Side-chain swaps in a minibinder against proteasome subunit beta

The target is proteasome subunit beta from commelinids, possibly a single domain of it.

Target sequence: MAWQQAMGSHAAGGSQAPPAAAAGGGETQRTQYPYVTGNSVIALKYKDGVIMASDTGASYGSTLRYKSVERIKAVGKHSLIGASGEFSDFQEILRYLDELTLSDHMWDDGNSLGPKEIHSYLTRVMYNRRNKFDPLWNSLVLGGVKKGPKGDEKYLGMVNMIGTHFEENHVATGFGNHLAIPILRDEWREDLTFEEAVKLIEKCLLVLLYRDRSSINKFQIAKITTEGSTIYPPYSLKTYWGFSHFENPAQGAVGSW

Starting binder sequence: PSEKEREKMSSVESLQEVARRLRDHPMEDPEQNKEVWRILYKTLKKMGALNEEFERDYRRYVQ

Predicted complex (target, then binder):
């Protein structure tokens, strides 16, 4: 669908925006660039569940604006969501999910929403907003674990701003598609322990950090298992400029990470 | 060129840029530094995208 694209992501030459798009007021206000954006999210299945990571940066254009933005959140008892792209749109998505999970809680029938159901819901939300020419400017990663008839079922899916969606053993958004996915394709195994999965995802984060100028050396890792979710506190990977910093620490103390 | 080929070329270029930056700004942990070099080597090799400059740098810094 060559002209399904949202007004910003493809920067295609000749505009062929539908006449209905021009009539949709809010659409013209959304043809500008996203205001505050977050970088790649990386996630993979491992032995006990799903692990997800992102940096905590958010940028205004090429300028780093915020350093402590949490872009990974728990959804109900069984799921994690991570987002790249427009942060205010992610907050809107979180409100939709809060309403959904509140409704599920009120039924309290032991059949709580799993990651597959949440991924399907998000896909419909993203597609519907795209069809109204008011897309949510995000790529979303949805992961989780829920008990099923045949045991524990790990789930990892992605959906983007135009409603394209899929399920995989490892996913990445943004630059992660070029930098992390090739590494993951080579090294991923279904029987990775948590520690092995952390080491693997950290290698992806380091590669992203050295290539993506918007990335910062402050990350969060989260996991979701049958025991629930854990979102770990932000931390920095050990990276250092080996230039004269050790020799002249007072002068070499650049904002290294 | 197909979309897959353009994506591969973009990945190769991006990984090669990481290698240049890693050379110029090494990681503090020597074992982590070598591990990233090994991953870049392995990945670029599987993509058929090793070049002389990268192989020379790899031998120097993973030694």
């Amino acid at each position: 669908m060559a002209w399904q694209q949202a007004m910003g992501s493809h920067a295609a030459g000749g505009s062929q925006a539908p006449p209905a798009a021009a009539a949709g007021g809010g659409e013209t206000q959304r043809t500008q660039y996203p205001y505050v954006t977050g970088n790649s999210v990386i996630a993979l299945k491992y032995k006990d569940g799903v692990i997800m990571a992102s940096d905590t940066g958010a940028s205004y254009g090429s300028t780093l604006r915020y350093k402590s933005v949490e872009r990974i959140k728990a959804v109900g008892k069984h799921s994690l969501i991570g987002a790249s792209g427009e942060f205010s749109d992610f907050q809107e998505i979180l409100r939709y999910l809060d309403e959904l999970t509140l409704s599920d809680h009120m039924w309290d029938d032991g059949n709580s929403l799993g990651p597959k159901e949440i991924h399907s819901y998000l896909t419909r939300v993203m597609y519907n907003r795209r069809n109204k020419f008011d897309p949510l400017w995000n790529s979303l990663v949805l992961g989780g674990v829920k008990k099923g008839p045949k045991g524990d079922e790990k789930y990892l899916g992605m959906v983007n701003m135009i409603g394209t969606h899929f399920e995989e053993n490892h996913v990445a958004t943004g630059f992660g598609n070029h930098l992390a996915i090739p590494i993951l394709r080579d090294e991923w195994r279904e029987d990775l322990t948590f520690e092995e999965a952390v080491k693997l995802i950290e290698k992806c984060l380091l590669v992203l950090l050295y290539r993506d100028r918007s990335s910062i050396n402050k990350f969060q890792i989260a996991k979701i298992t049958t025991e629930g979710s854990t979102i770990y506190p932000p931390y920095s990977l050990k990276t250092y400029w080996g230039f004269s910093h050790f020799e002249n620490p007072a002068q070499g103390a650049v904002g290294s990470w | 060129p197909s979309e897959k080929e353009r994506e591969k070329m973009s990945s190769v270029e991006s990984l090669q840029e990481v290698a240049r930056r890693l050379r110029d700004h090494p990681m503090e942990d020597p074992e982590q530094n070598k591990e990233v070099w090994r991953i870049l080597y392995k990945t670029l090799k599987k993509m058929g995208a090793l070049n002389e400059e990268f192989e020379r740098d790899y031998r120097r810094y993973v030694q």

All structures and binding effects described here are predicted by computation, and none is measured in a laboratory.

The first design applies S10I+S11E+Y61F to the starting binder, which serves as the baseline. Both serines, in the binder's first helix, rest against target H178, and S11 also hydrogen bonds to it; Y61, in the third helix, has no steady contact. The result is a far poorer predicted binder, and the swaps are dropped. It has no reliable placement on the target, so the loss cannot be traced to any one swap.

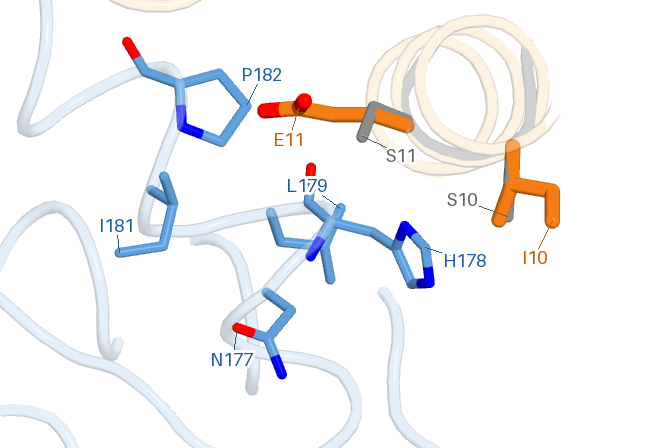
S11E and S10I are laid onto the baseline pose near target N177, H178 and P182, with old side chains gray, new ones orange and target residues blue. Here and below, any dashes link polar atoms that lie close in one sampled model; only those that persist from model to model count as bonds in the text.

S11V+L15T+Q32W changes the serine bonded to target H178, a first-helix leucine lying against target L179, and a second-helix glutamine touching target L206. This is a much poorer predicted binder than the baseline, with no dependable pose. Weaker hydrophobic packing at position 15 or the bulk of tryptophan could contribute, but the effects are not separable.

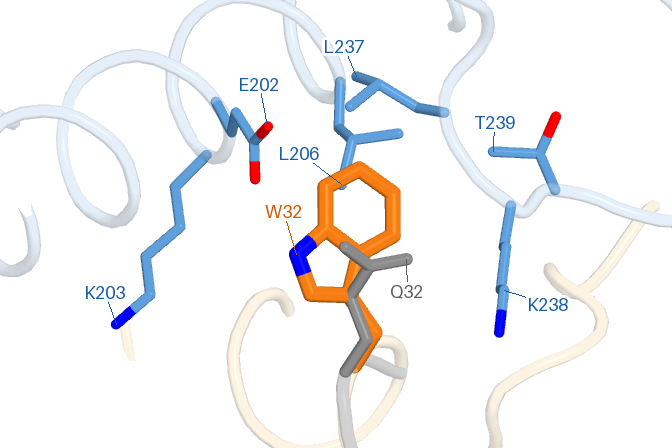
Q32W is overlaid on the baseline pose beside target K203, L206 and K238.

In S10H+M27F+E35D, the outgoing serine touches target H178, the loop methionine sits on target L206 and Y210, and the second-helix glutamate forms a salt bridge with target K203. The combination makes a far poorer predicted binder and is set aside. No trustworthy complex emerges. A rigid ring may fit less easily than methionine, and aspartate has less reach than glutamate, though neither idea is tested alone.

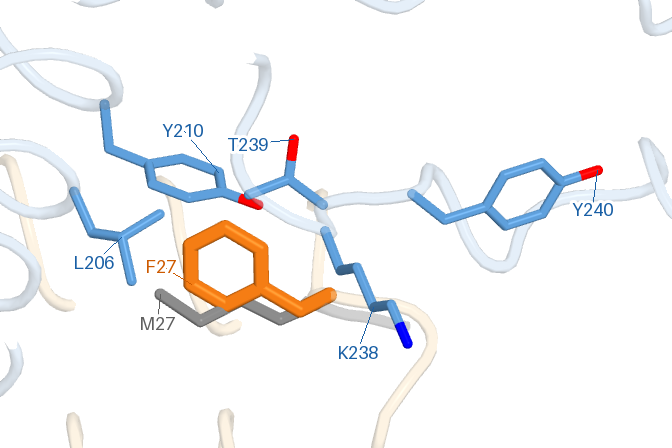
M27F appears on the baseline pose with target L206, Y210 and Y240.

H25E replaces a histidine in the binder's loop whose backbone hydrogen bonds to target Y210. The design is a better predicted binder and becomes the baseline. E25 only grazes that tyrosine, which now bonds to the backbone of binder M27. Binder R21 gains contact with target R213, while binder E28 leaves target Y240. Since the glutamate itself touches so little, the benefit may come from how the loop settles.

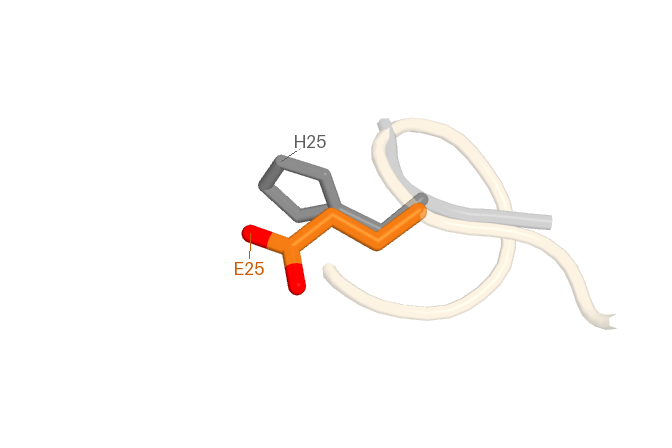
H25E is shown with the old binder laid onto the new pose and no target residue close enough to draw.

E7L alters a first-helix glutamate that just brushes target H178. A poorer predicted binder results, so E7 stays. The leucine finds no lasting partner, and binder R21 loses its hydrogen bond to the backbone of target Y210, although the backbone of binder E25 gains a bond to that residue. A hydrophobic side chain probably offers little where it has nothing to cover.

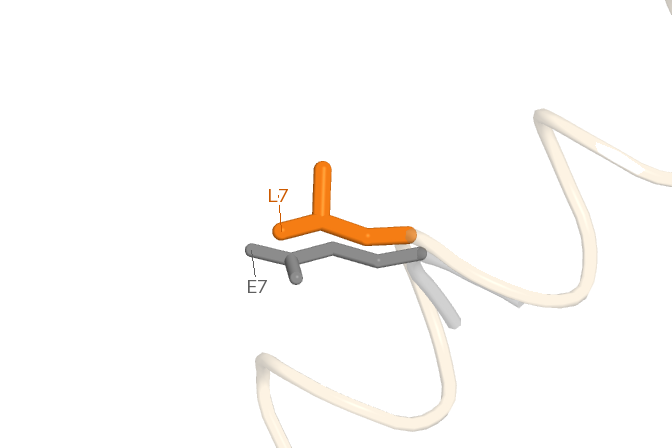
E7L is shown with the old binder overlaid on the new pose, without any target residue in drawing range.

S10I on its own exchanges the serine that leans on target H178. Compared with the baseline, it is a poorer predicted binder and is not adopted here. Isoleucine touches the same histidine, and the contacts do not explain the decline.

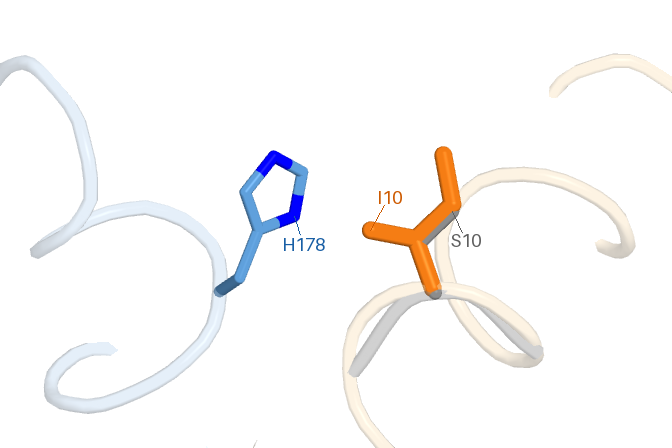
S10I sits beside target H178, with the old binder laid onto the new pose.

V18E swaps a first-helix valine nestled among target L179, V207, Y210 and R211. This design is a far poorer predicted binder, and the valine is retained. The variant cannot be placed with confidence. The likely cost is putting a larger, charged group into a mostly hydrophobic hollow, which the neighboring arginine apparently cannot offset.

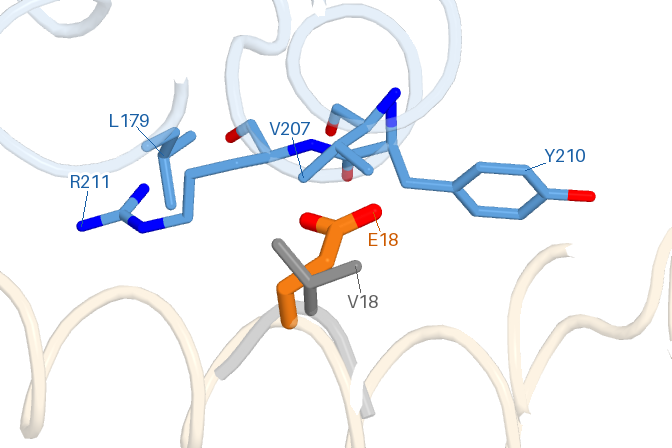
V18E is laid onto the baseline pose among target L179, V207, Y210 and R211.

E17G removes the side chain next door, which lies against target R211. The design is neither a better nor a poorer predicted binder to any clear degree, and the baseline stands. Glycine makes no steady contact. Elsewhere, binder L15 reaches target P182 and binder I39 reaches target V207, but binder M27 loses its backbone bond to target Y210 and binder K42 nears the like-charged target K203. Either these shifts cancel or E17 contributes little.

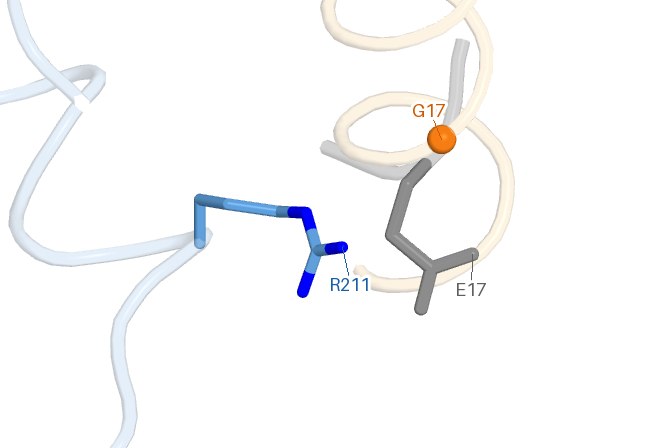
E17G is shown next to target R211.

R21L acts on a first-helix arginine that hydrogen bonds to the backbone of target Y210 and lies against target R211 and R213, both positive like itself. The swap yields a better predicted binder and joins H25E in the baseline. Leucine keeps the contact with target R211, and new packing appears between binder M27 and target L209, binder V36 and target Y210, and binder I39 and target V207. Relief from charge repulsion plausibly lets the hydrophobic surfaces close up, outweighing the lost hydrogen bond.

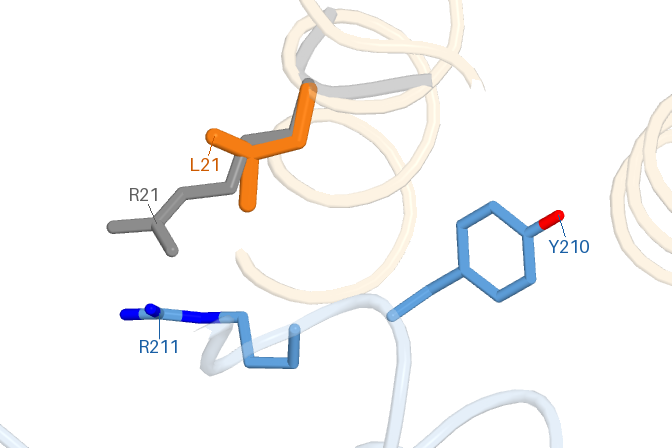
R21L faces target Y210 and R211, with the old binder laid onto the new pose.

E25H+M27I+V36L spans the binder's loop and second helix. In the current baseline, E25 has a salt bridge and a backbone hydrogen bond with target R213, M27 touches target L209 and Y210, and V36 touches target L206 and Y210. Together the swaps give a much poorer predicted binder, and none is kept. H25 bonds through its backbone to target Y210 instead, I27 misses target L209, and L36 keeps the valine's partners. Binder N33 also loses its hydrogen bond to target Y210, and binder I39 leaves target V207, while binder L21 gains contact with the tyrosine. The missing salt bridge and thinner packing may both matter.

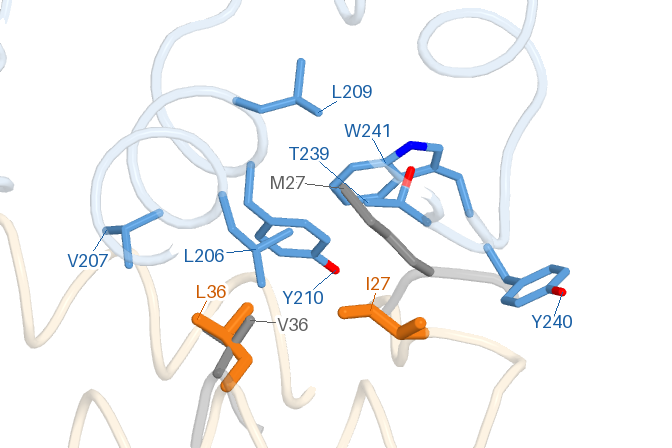
M27I and V36L are shown with target L206, V207, L209 and Y210.

S10I+S11E+Q32V replaces both serines on target H178, including S11 with its bond to that residue's backbone, and the glutamine that touches target L206 and bonds to the backbone of target K238. This is a better predicted binder, and all three swaps enter the baseline. I10 and V32 remain on target H178 and L206, respectively. E11 lies against target H178 and P182 and forms a salt bridge with target R185.

The new charge pair is an appealing explanation, but no design isolates it. S10I alone gives a poorer predicted binder, and S10I+S11E with Y61F a far poorer one, each on an earlier baseline. The value of these swaps therefore seems to depend on what accompanies them.

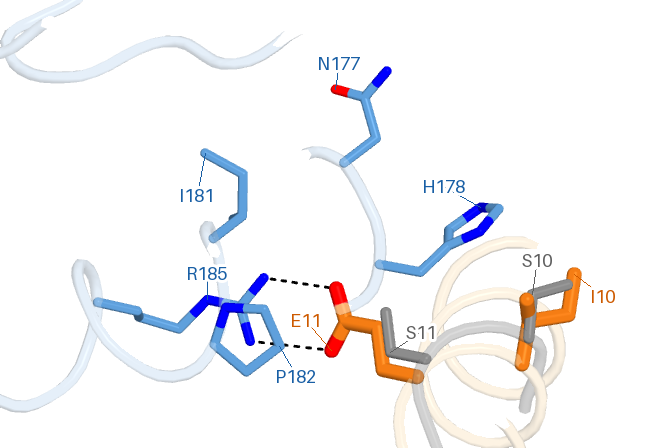
S11E and S10I are shown near target H178, P182 and R185.

V18M returns to the valine, now seated against target L179, V207 and R211. What comes out is a far poorer predicted binder with no reliable pose, so V18 remains. Methionine is hydrophobic yet fares badly, as glutamate does, suggesting that this site needs valine's compact shape as well as its chemistry.

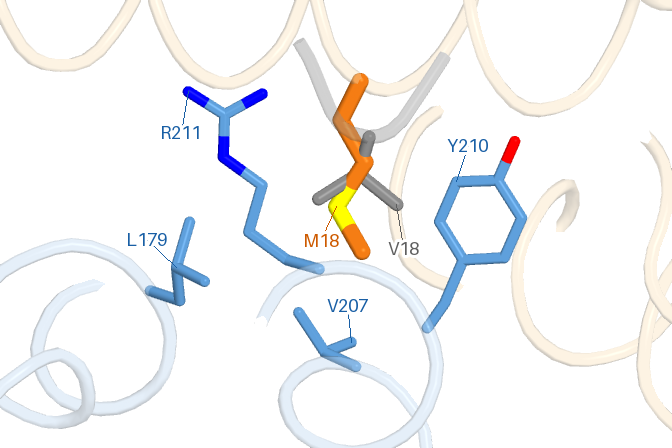
V18M is overlaid on the baseline pose among target L179, V207, Y210 and R211.

V32L adds a carbon to the second-helix side chain resting on target L206. The design is a much poorer predicted binder and is discarded. Leucine touches target K203, L206, V207 and Y210, but the binder adopts a different pose. A larger hydrophobic group here may encourage another arrangement, so having more neighbors need not mean a better fit.

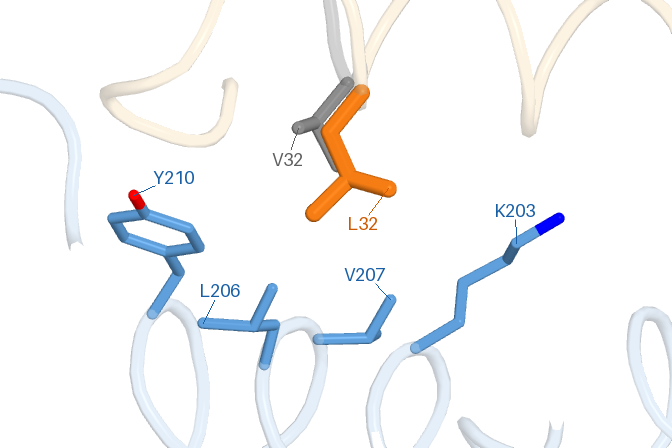
V32L appears with target K203, L206, V207 and Y210, the old binder laid onto the new pose.

E11Q neutralizes the glutamate that touches target H178 and P182 and pairs with target R185. It is about as good a predicted binder as the baseline, which keeps E11. Glutamine preserves the packing and hydrogen bonds to target R185 and the backbone of target N177. Reach and polarity thus appear to serve here even without a charge.

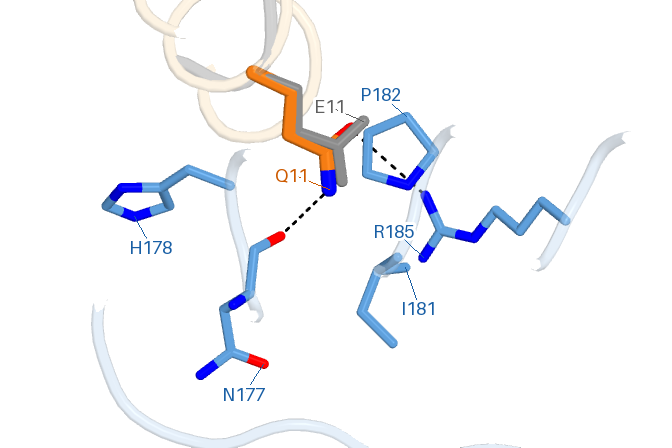
E11Q is shown beside target N177, H178, P182 and R185, with the old binder on the new pose.

I10L+S14N+T43I changes the binder's I10 on target H178, S14 on target L179, and second-helix T43 on target P182 and I183. The outcome is a far poorer predicted binder, leaving the baseline unchanged. Larger side chains at positions 14 and 43 might crowd the interface, but without a credible pose or separate swaps this remains a guess.

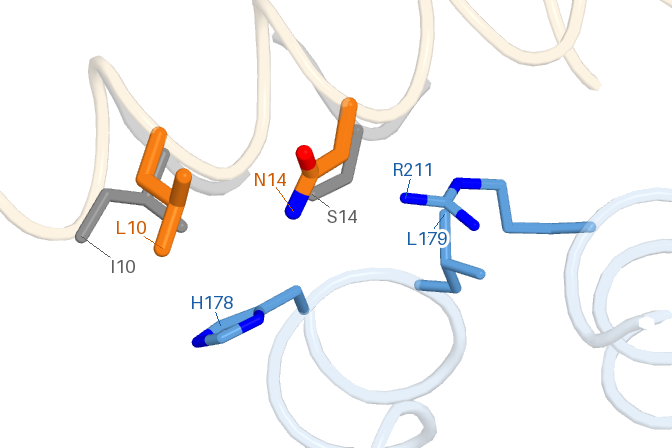
S14N and I10L are laid onto the baseline pose near target H178, L179 and R211.

L21M+N33I+I39E replaces the leucine against target R211, the asparagine bonded to target Y210, and the second-helix isoleucine touching target I183, K203 and V207. These swaps make a much poorer predicted binder and are not carried forward. Its placement is uncertain. Isoleucine has no side-chain group for hydrogen bonding, and glutamate brings charge to a largely hydrophobic patch, but the blame cannot be assigned.

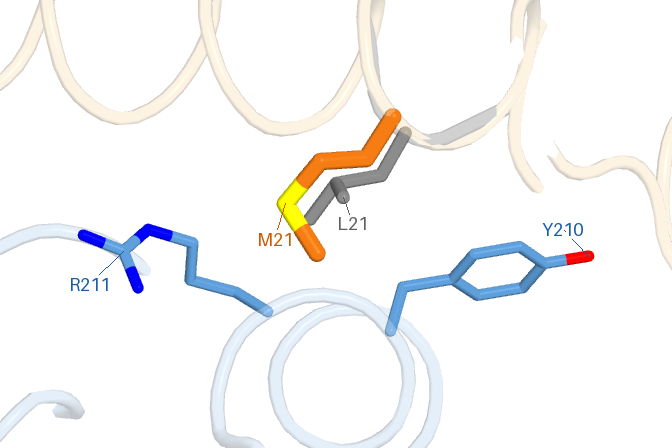
L21M is overlaid on the baseline pose next to target Y210 and R211.

The best design overall carries S10I+S11E+R21L+H25E+Q32V. It is a far better predicted binder than the start, and its interface is modelled with confidence.

Final binder sequence: PSEKEREKMIEVESLQEVARLLRDEPMEDPEVNKEVWRILYKTLKKMGALNEEFERDYRRYVQ

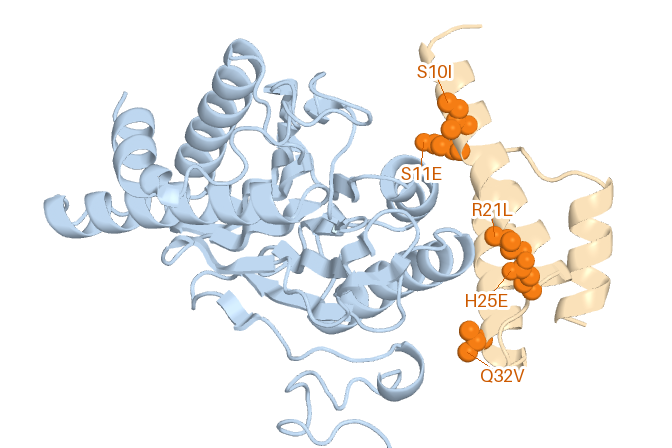
The whole final complex shows the target in pale blue and the binder in pale orange, with side chains that differ from the start as orange spheres.

For this target, the predictions favor two binder helices and their connecting loop fitted closely over the hydrophobic surface of target L179, P182, I183, L206, V207 and Y210. Compact valines at binder positions 18 and 32 are the clearest preferences, since each single swap to something larger gives a far poorer predicted binder. Binder L15, L22, M27, V36, I39 and M47 supply further hydrophobic packing, alongside the small S14 and T43 and a hydrogen bond from N33, though none of these is tested alone.

Around that core, the predictions favor an uncharged leucine at binder position 21 near target R211, glutamate at 25 near target R213, and a long polar side chain, glutamate or glutamine, at 11 facing target R185. Binder K42 pairs with target D186 and E187 in the final model. Position 17 tolerates losing its side chain, and isoleucine at 10 has no demonstrated merit by itself. The predictions argue against positive charge beside the target's R211 and R213, charge or extra length at binder position 18, larger hydrophobic groups at 32, and leucine at 7, where it has nothing to pack against.